An acyl carrier protein offers an antibody a small and chemically mixed surface. At the site considered here, on a protein from Planctomycetota, loops and helices place hydroxyl groups and exposed backbone beside nonpolar side chains. A binder must cover the nonpolar parts while replacing the hydrogen bonds that buried polar groups would otherwise make with water.

Target sequence: MVLDQVRACMAKALKLDPSAVGSVNLNTTAADLPGWTSVTHLALVLELETAFKIRFDNDEIVSLGSVEAIMEALSRKGITQ

Starting antibody Fv: VH: EVQLVESGGGLVQPGGSLRLSCAASGFTFRNYDMHWVRQAPGKGLEWVGLITPYTGEAIYDPKFQDRATISADNSKNTAYLQMNSLRAEDTAVYYCARDGLFRLDYWGQGTLVTVSS VL: DIQMTQSPSSLSASVGDRVTITCRASRDIDGRLNWYQQKPGKAPKVLIYYTSHLEEGVPSRFSGSGSGTDYTLTISSLQPEDFATYYCLQIYEFPQTFGQGTKVEIK

This is the structural model for those sequences.
Amino acid sequence: MVLDQVRACMAKALKLDPSAVGSVNLNTTAADLPGWTSVTHLALVLELETAFKIRFDNDEIVSLGSVEAIMEALSRKGITQ
Amino acid sequence: EVQLVESGGGLVQPGGSLRLSCAASGFTFRNYDMHWVRQAPGKGLEWVGLITPYTGEAIYDPKFQDRATISADNSKNTAYLQMNSLRAEDTAVYYCARDGLFRLDYWGQGTLVTVSS
Amino acid sequence: DIQMTQSPSSLSASVGDRVTITCRASRDIDGRLNWYQQKPGKAPKVLIYYTSHLEEGVPSRFSGSGSGTDYTLTISSLQPEDFATYYCLQIYEFPQTFGQGTKVEIK
């Protein structure tokens, strides 16, 4: 599932506990999670690019502050599972 | 309703020390990096450093690293800037600001530190 | 450190004028540049982040552009409340560094 892969990227980049990973859903934003900061956000973008073999541009990077936004951006790049 | 309030400024002799506080409210404090920025009278803005309250890690402009400590107390929703070995050139208004991803979206009113020779 | 150089240091303009302020980085900063406005006695306020993204609540007469080392803030039709000092900030690397500021004054 694409959402499960996104959760894995977030867990690694934001250093989330396993229990926090399971509670990540489409409504989760940077404001909801400790550890989702400007520095770790760039790490998250890199993890997503690696995992899905894609590139985000600067306009996309600044818009990826929620799980819903990440899922929408992946969908626009043809990542639909 | 996001508020940041700096305090702890005042008059200090050269060589002295101060601890500045940034009391935060209206948001989940430990989820946001907090920056310190200063401005000497009539001069521009200068970045001092930041704290990640979740991890307790701080990043400094190297020119301050020997004599500054940035910290946070999550139980008090407060960030701190400790400055030691103060000099006349440290006279400035000191601001704290919240990092709302890629920008400093809320700032406090600032607190004036005057280092009198 | 990355040095940020703003031009001009100051300018005089009339209400309704188009104002352009530039910021040059000493190295490529990949669009990681913000613009702040500061009025006398007040804290700075973010206008634009990541080159061109307008902060919520900021009027659409403000816009940003640029790439590499060269960045521009434009005010399309200057208003009385826009007389202030403007700063760029690079957020590409630590330490983050401000430009020296551009003071926009009434002509």

All structures and outcomes here are computed, with each verdict resting on a predicted interface rather than an assay. Binder residues carry the prefix VH or VL, and unprefixed residues belong to the target. Numbering is sequential along each chain and follows no antibody scheme.

## Design 1: VH position 30

For predicted binding to the target, VH p.Arg30Phe is inconsequential. The arginine in CDR-H1 only grazes target Pro34, whereas the phenylalanine rests against it, and VL Tyr49 gains contact with Val62. This extra nonpolar contact brings no clear advantage, so the starting Fv remains the working design.

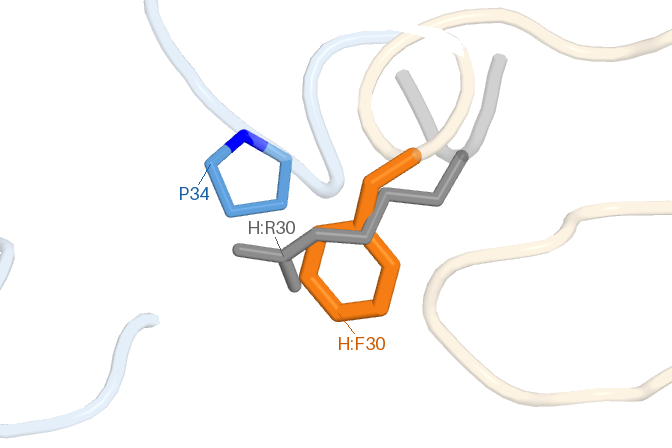
VH p.Arg30Phe beside target Pro34, with the old side chain in gray, the new one in orange and the target in blue. Dashes in these pictures mark polar contacts in a single prediction; the text counts only contacts that most of the models share.

## Design 2: VL positions 31 and 32

Modelled binding after VL p.Gly31Asn and VL p.Arg32Lys is on par with that of the working design. In CDR-L1, the new asparagine hydrogen-bonds to target Asn58, which the glycine hardly reached, but VL Asp30 loses its backbone bond to that residue. The lysine largely gives up the arginine's contact with Leu42. Gains and losses appear to cancel, and neither substitution is kept.

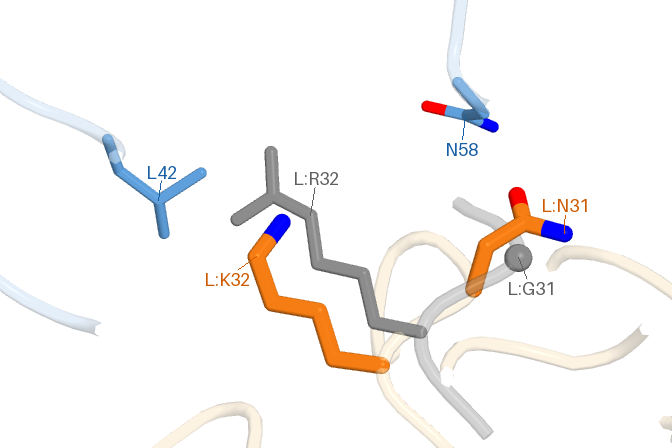
VL p.Gly31Asn and VL p.Arg32Lys with target Leu42 and Asn58.

## Design 3: VL position 53

The predicted consequence of VL p.His53Trp is preserved binding. Either ring at this CDR-L2 position lies against target Asp59 and Val62. The larger one finds no new partner, while VH Phe102 loses contact with Val62. The histidine stays.

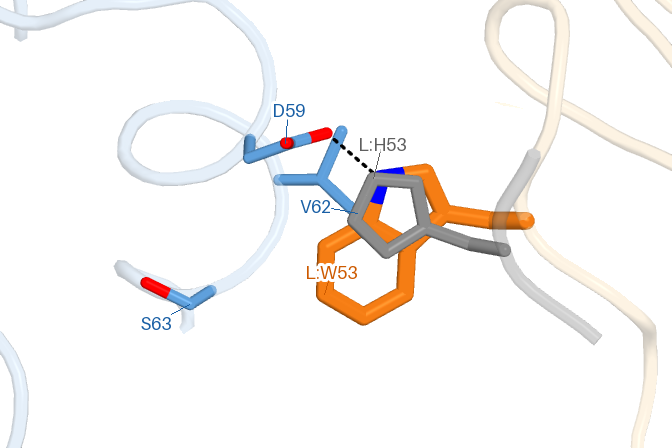
VL p.His53Trp with target Asp59, Val62 and Ser63.

## Design 4: VH position 32

For computed binding, VH p.Tyr32Ser is harmful. The CDR-H1 tyrosine covers target Ala31, while the short serine makes no lasting contact. VH Asn31 and VH Leu101 pick up interactions, but VH Tyr54 leaves Gly35 and VL Asp30 loses its bond to Asn58. The ring probably helps to seat the loop, and it is retained.

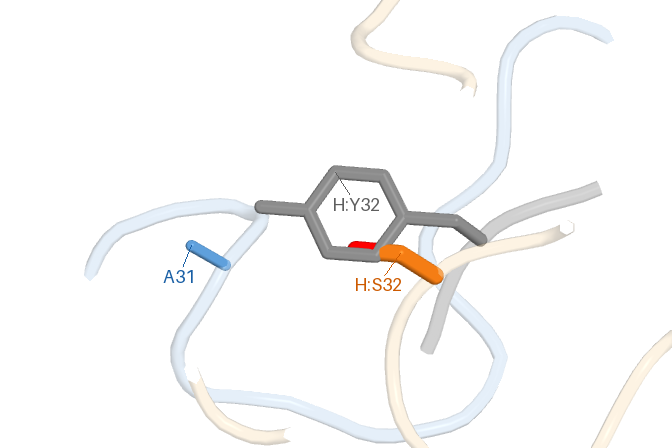
VH p.Tyr32Ser beside target Ala31.

## Design 5: VH position 54

Predicted binding after VH p.Tyr54Leu is far worse than that of the working design. The CDR-H2 tyrosine lies across target Pro34 and Gly35; with leucine, the complex cannot be placed reliably. Proline and glycine offer a shallow surface that plausibly suits a flat aromatic face better than a branched chain. The substitution is dropped.

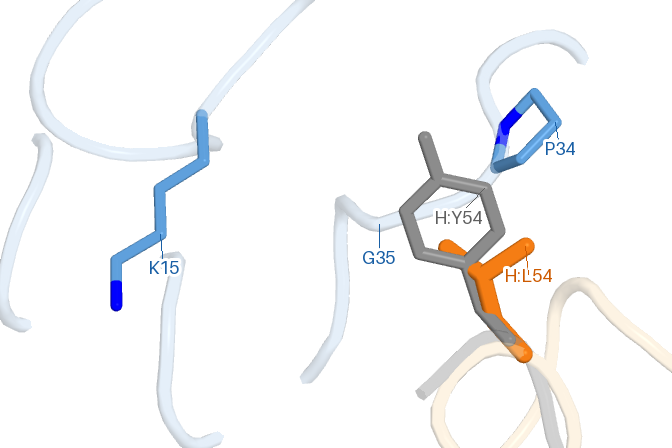
VH p.Tyr54Leu with target Lys15, Pro34 and Gly35.

## Design 6: VH position 31

The computed consequence of VH p.Asn31Trp is greatly weakened binding. The CDR-H1 asparagine hydrogen-bonds to the backbone of target Ala31 and fits against Leu33 and Pro34. Tryptophan yields no dependable arrangement of the complex, perhaps because an indole is too bulky for so close an approach to the backbone. The working design is unchanged.

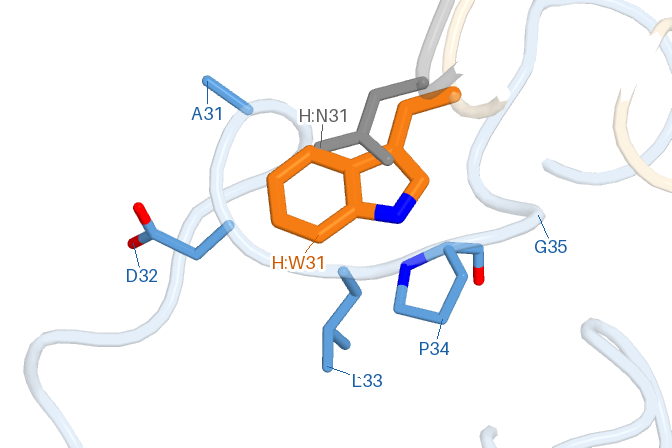
VH p.Asn31Trp beside the target loop from Ala31 to Gly35.

## Design 7: VH position 33

For predicted binding, VH p.Asp33Pro is severely harmful. The aspartate sits against target Thr37, whereas the proline variant has no well-defined binding mode. Proline removes a carboxylate and a backbone NH and restricts the shape of CDR-H1, and any of these could be responsible. The aspartate stays.

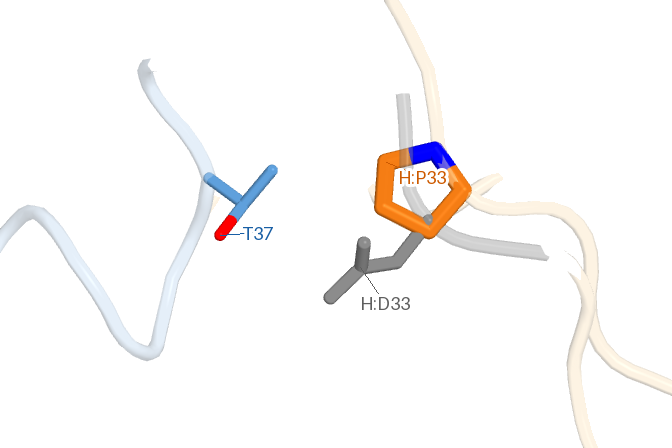
VH p.Asp33Pro beside target Thr37.

## Design 8: VH position 102

Modelled binding after VH p.Phe102Leu is better than that of the working design. Both residues at this CDR-H3 position hydrogen-bond through their backbone to target Ser38 and nestle among Ser38, His41, Leu42 and Val62.

The differences lie around them. VH Leu101 reaches His41, VL Tyr49 meets Val62 and VL Tyr50 meets Ile61, although VL Asp30 loses its bond to Asn58 and VL His53 its contact with Asp59. The smaller side chain may let its neighbours settle closer to the target helices. This becomes the working design.

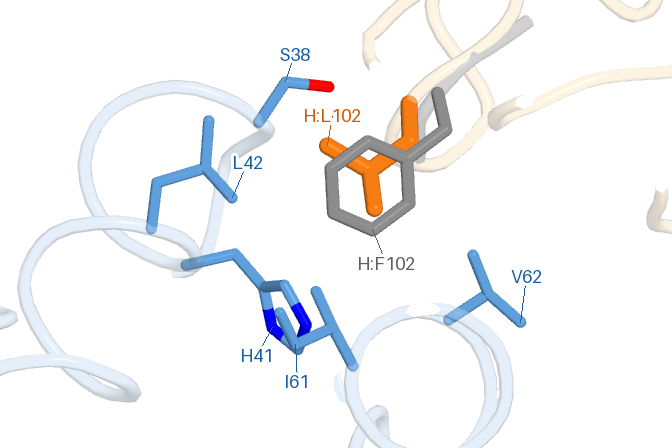
VH p.Phe102Leu among target Ser38, His41, Leu42, Ile61 and Val62.

## Design 9: VH position 102

The predicted consequence of VH p.Leu102Ala is much weaker binding. The backbone bond to target Ser38 survives, but the leucine's packing against Ser38, His41, Leu42 and Val62 disappears, and VH Leu101 and VL Phe94 also shed contacts. New hydrogen bonds from VH Asp33 do not compensate. A methyl group is apparently too small to fill this space, so leucine is retained.

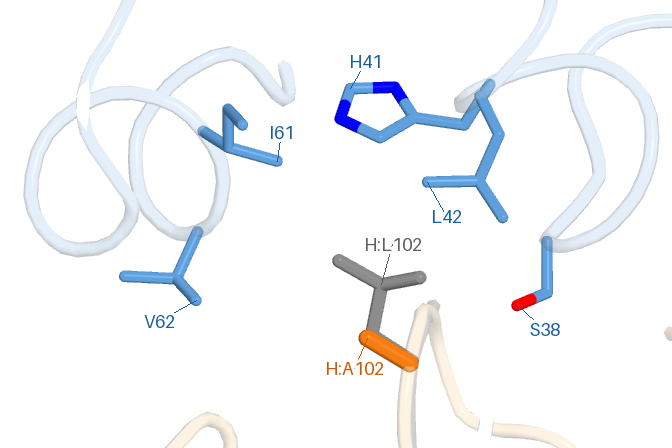
VH p.Leu102Ala among target Ser38, His41, Leu42, Ile61 and Val62.

## Design 10: VH position 54

For computed binding, VH p.Tyr54Trp makes little difference. Tryptophan rests on target Pro34 as tyrosine does. Set beside the leucine result, this suggests that an aromatic face matters more than which ring supplies it. The working design keeps tyrosine.

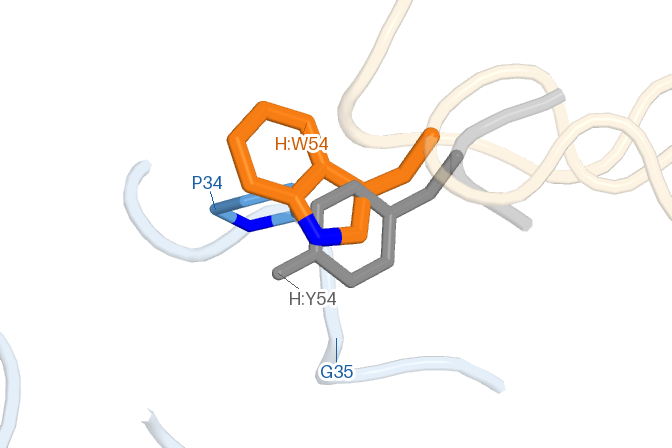
VH p.Tyr54Trp with target Pro34 and Gly35.

## Design 11: VH positions 99 and 101

Predicted binding after VH p.Asp99Asn and VH p.Leu101Asn is far worse than that of the working design. In CDR-H3, the aspartate hydrogen-bonds to target Ser38, and the leucine contacts Ala30, Thr37 and His41. The variant gives no trustworthy structure of the complex. Because a charged acceptor and a nonpolar side chain go together, neither loss can be singled out. Both substitutions are discarded.

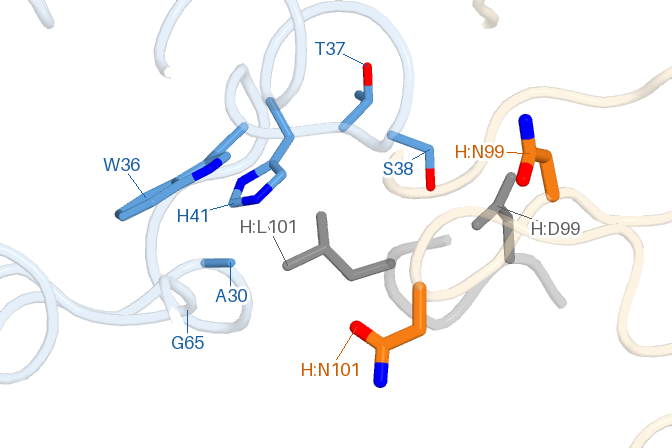
VH p.Asp99Asn and VH p.Leu101Asn with target Ala30, Thr37, Ser38 and His41.

## Design 12: VH positions 54 and 101

The modelled consequence of VH p.Tyr54Asn with VH p.Leu101Phe is weakened binding. The asparagine still touches target Pro34. The phenylalanine keeps the leucine's contacts with Ala30 and His41 but trades Thr37 for Gly65, while VH Asp33 gains a hydrogen bond to Thr37. Losing the ring over Pro34 would fit the earlier results, though either substitution could carry the cost. Neither is kept.

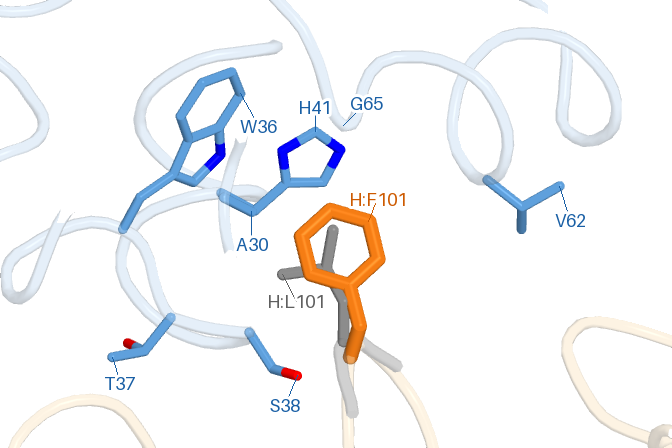
VH p.Leu101Phe with target Ala30, Thr37, His41 and Gly65.

## Design 13: VH positions 30 and 31

For predicted binding, VH p.Arg30Leu with VH p.Asn31Thr is beneficial. The leucine lies against target Pro34, which the arginine only brushed, and its backbone hydrogen-bonds to that of Gly35. The threonine preserves the asparagine's bond to the Ala31 backbone and extends its contact from Pro34 to the whole stretch from Ala31 to Pro34.

Nearby, VH Asp33 gains hydrogen bonds to Thr37 and the backbone of Ser38 and Val39, while VH Leu101, VH Leu102 and VL Phe94 give up packing on those residues. CDR-H1 seems to fit more closely, although the credit cannot be divided. Both substitutions enter the working design.

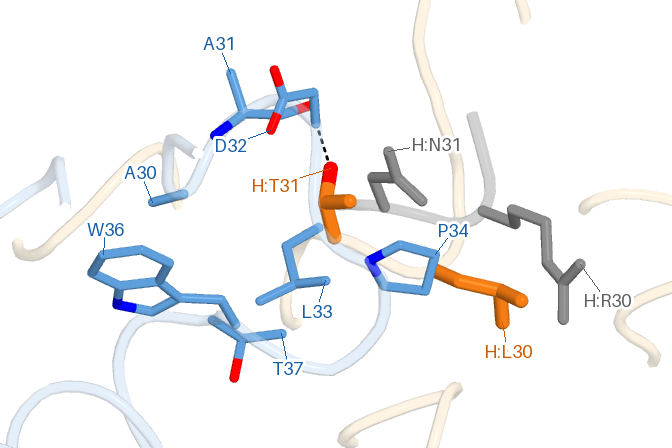
VH p.Arg30Leu and VH p.Asn31Thr with target Ala31, Asp32, Leu33 and Pro34.

## Design 14: VL position 49

Computed binding after VL p.Tyr49Leu is worse than that of the working design. This framework position touches target Val62 with either side chain, so the local contact does not explain the result. Elsewhere, the packing lost in the previous design returns, but VH Leu30 parts from Pro34 and Gly35, and VH Asp33 no longer lies against Val39. The Fv may have shifted on the target. Tyrosine is retained.

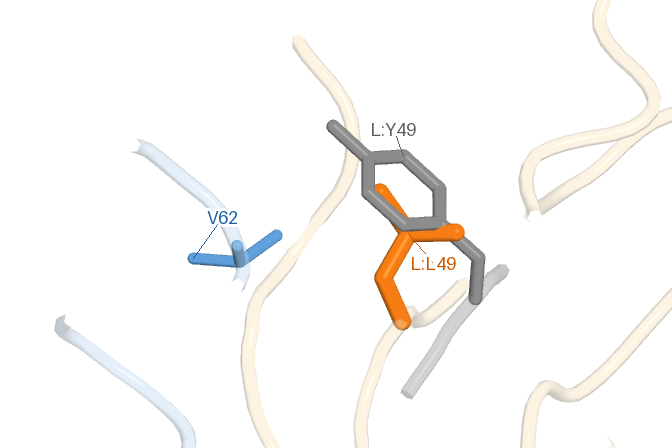
VL p.Tyr49Leu beside target Val62.

## Design 15: VH position 55

The predicted consequence of VH p.Thr55Leu is strengthened binding. The CDR-H2 threonine scarcely reaches target Lys15, whereas the longer leucine lies against it, with no other contact changing. Lysine carries its charge at the end of a hydrocarbon chain, and covering that chain is a likely source of the gain. The substitution is carried forward.

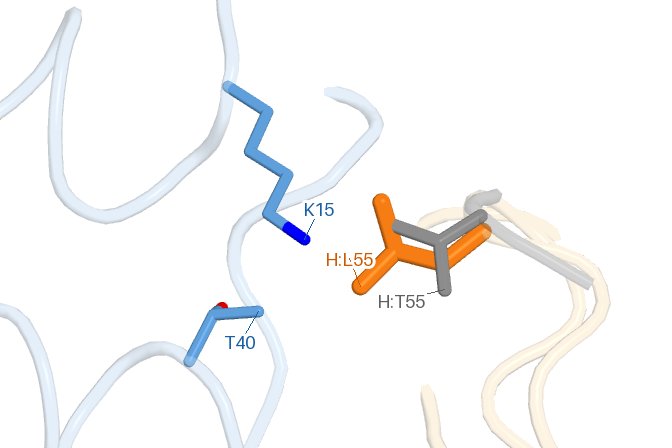
VH p.Thr55Leu with target Lys15 and Thr40.

## Design 16: VH position 102 and VL position 32

For modelled binding, VH p.Leu102Val with VL p.Arg32Glu is harmful. Valine keeps the backbone bond to target Ser38 but lacks the leucine's contacts with Leu42 and Val62, and VH Leu101 loses its own backbone bond to Ser38. The glutamate gives up the arginine's glancing contacts with Leu42, Asn58 and Ile61. Valine's short reach recalls the alanine result, but the charge reversal may also contribute. The pair is dropped.

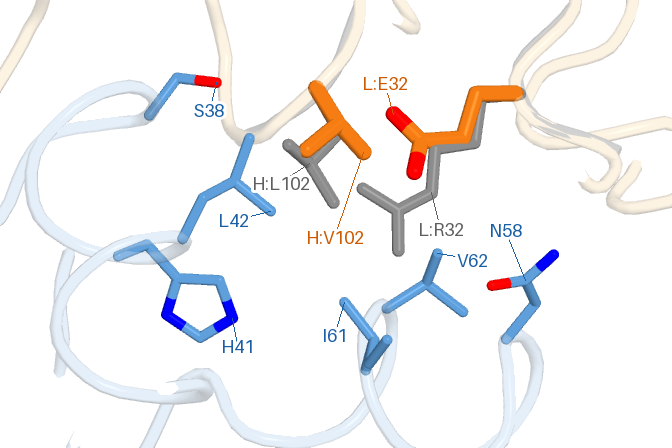
VH p.Leu102Val and VL p.Arg32Glu with target Ser38, Leu42, Asn58, Ile61 and Val62.

## Design 17: VH position 31 and VL position 49

Predicted binding after VH p.Thr31Phe and VL p.Tyr49His is far worse than that of the working design. Phenylalanine still contacts target Ala31, Leu33 and Pro34 but cannot make the threonine's hydrogen bond, and histidine only skims Val62, which the tyrosine covered. VL Tyr50 gains Ile61, while VH Leu30 loses Pro34 and Gly35, and VH Leu102 loses Val62. Both positions have been sensitive to single substitutions, so both may contribute. Neither change is kept.

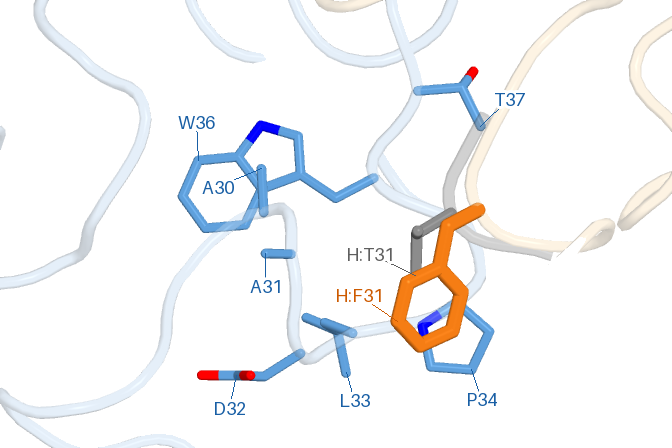
VH p.Thr31Phe with target Ala31, Leu33 and Pro34.

## Design 18: VH position 33

The computed consequence of VH p.Asp33Gln is greatly weakened binding. The aspartate hydrogen-bonds to target Thr37 and the backbone of Ser38 and Val39, at the start of a helix, where free NH groups typically welcome a carboxylate. The longer, neutral glutamine merely touches Thr37. VH Leu30 and VH Tyr54 also lose Gly35, and added packing by VH Leu101 and VL Arg32 does not make up the difference. Charge and length probably both matter, and the aspartate stays.

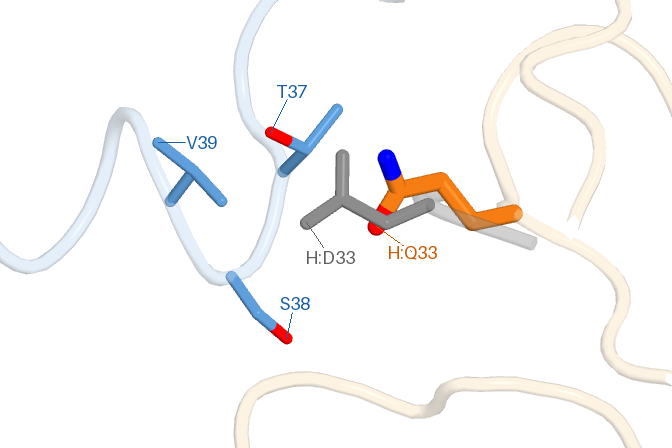
VH p.Asp33Gln with target Thr37, Ser38 and Val39.

## The resulting interface

The best design overall is design 15, predicted to bind far better than the starting Fv and with a confidently modelled interface. It carries VH p.Arg30Leu, VH p.Asn31Thr, VH p.Thr55Leu and VH p.Phe102Leu, with VL unchanged.

Final sequence: VH: EVQLVESGGGLVQPGGSLRLSCAASGFTFLTYDMHWVRQAPGKGLEWVGLITPYLGEAIYDPKFQDRATISADNSKNTAYLQMNSLRAEDTAVYYCARDGLLRLDYWGQGTLVTVSS VL: DIQMTQSPSSLSASVGDRVTITCRASRDIDGRLNWYQQKPGKAPKVLIYYTSHLEEGVPSRFSGSGSGTDYTLTISSLQPEDFATYYCLQIYEFPQTFGQGTKVEIK

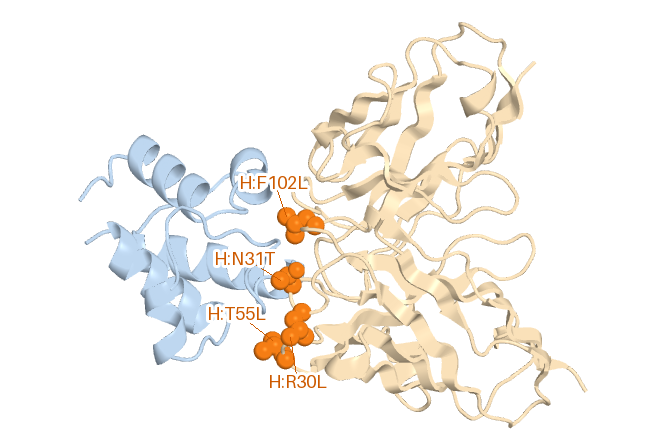
The whole final complex, with the target in pale blue, the binder in pale orange and the side chains that differ from the start as orange spheres.

The predictions favor a binder that meets target Thr37, Ser38 and Val39 with closely placed polar groups: the carboxylates of VH Asp33 and VH Asp99 and the backbone of CDR-H3. Beside these, VH position 102 is best served by a medium-sized nonpolar side chain that reaches Leu42 and Val62, with leucine preferred to phenylalanine. VH Asp99 and VH Leu101 appear worth preserving, although they are altered only in paired substitutions.

Along the target loop, the predictions favor a small hydrogen-bonding residue at VH position 31, alongside VH Leu30 and VH Tyr32, and an aromatic ring over Pro34 at VH position 54. At the edges, they favor VL Tyr49 against Val62 and VH Leu55 against Lys15, which also forms a salt bridge with VH Glu57.

They weigh against large aromatics at VH position 31, proline or glutamine at VH position 33, short side chains at VH position 102, and removal of the rings at VH positions 32 and 54 or VL position 49. Simply adding aromatic bulk at VH position 30 or VL position 53 brings no predicted gain.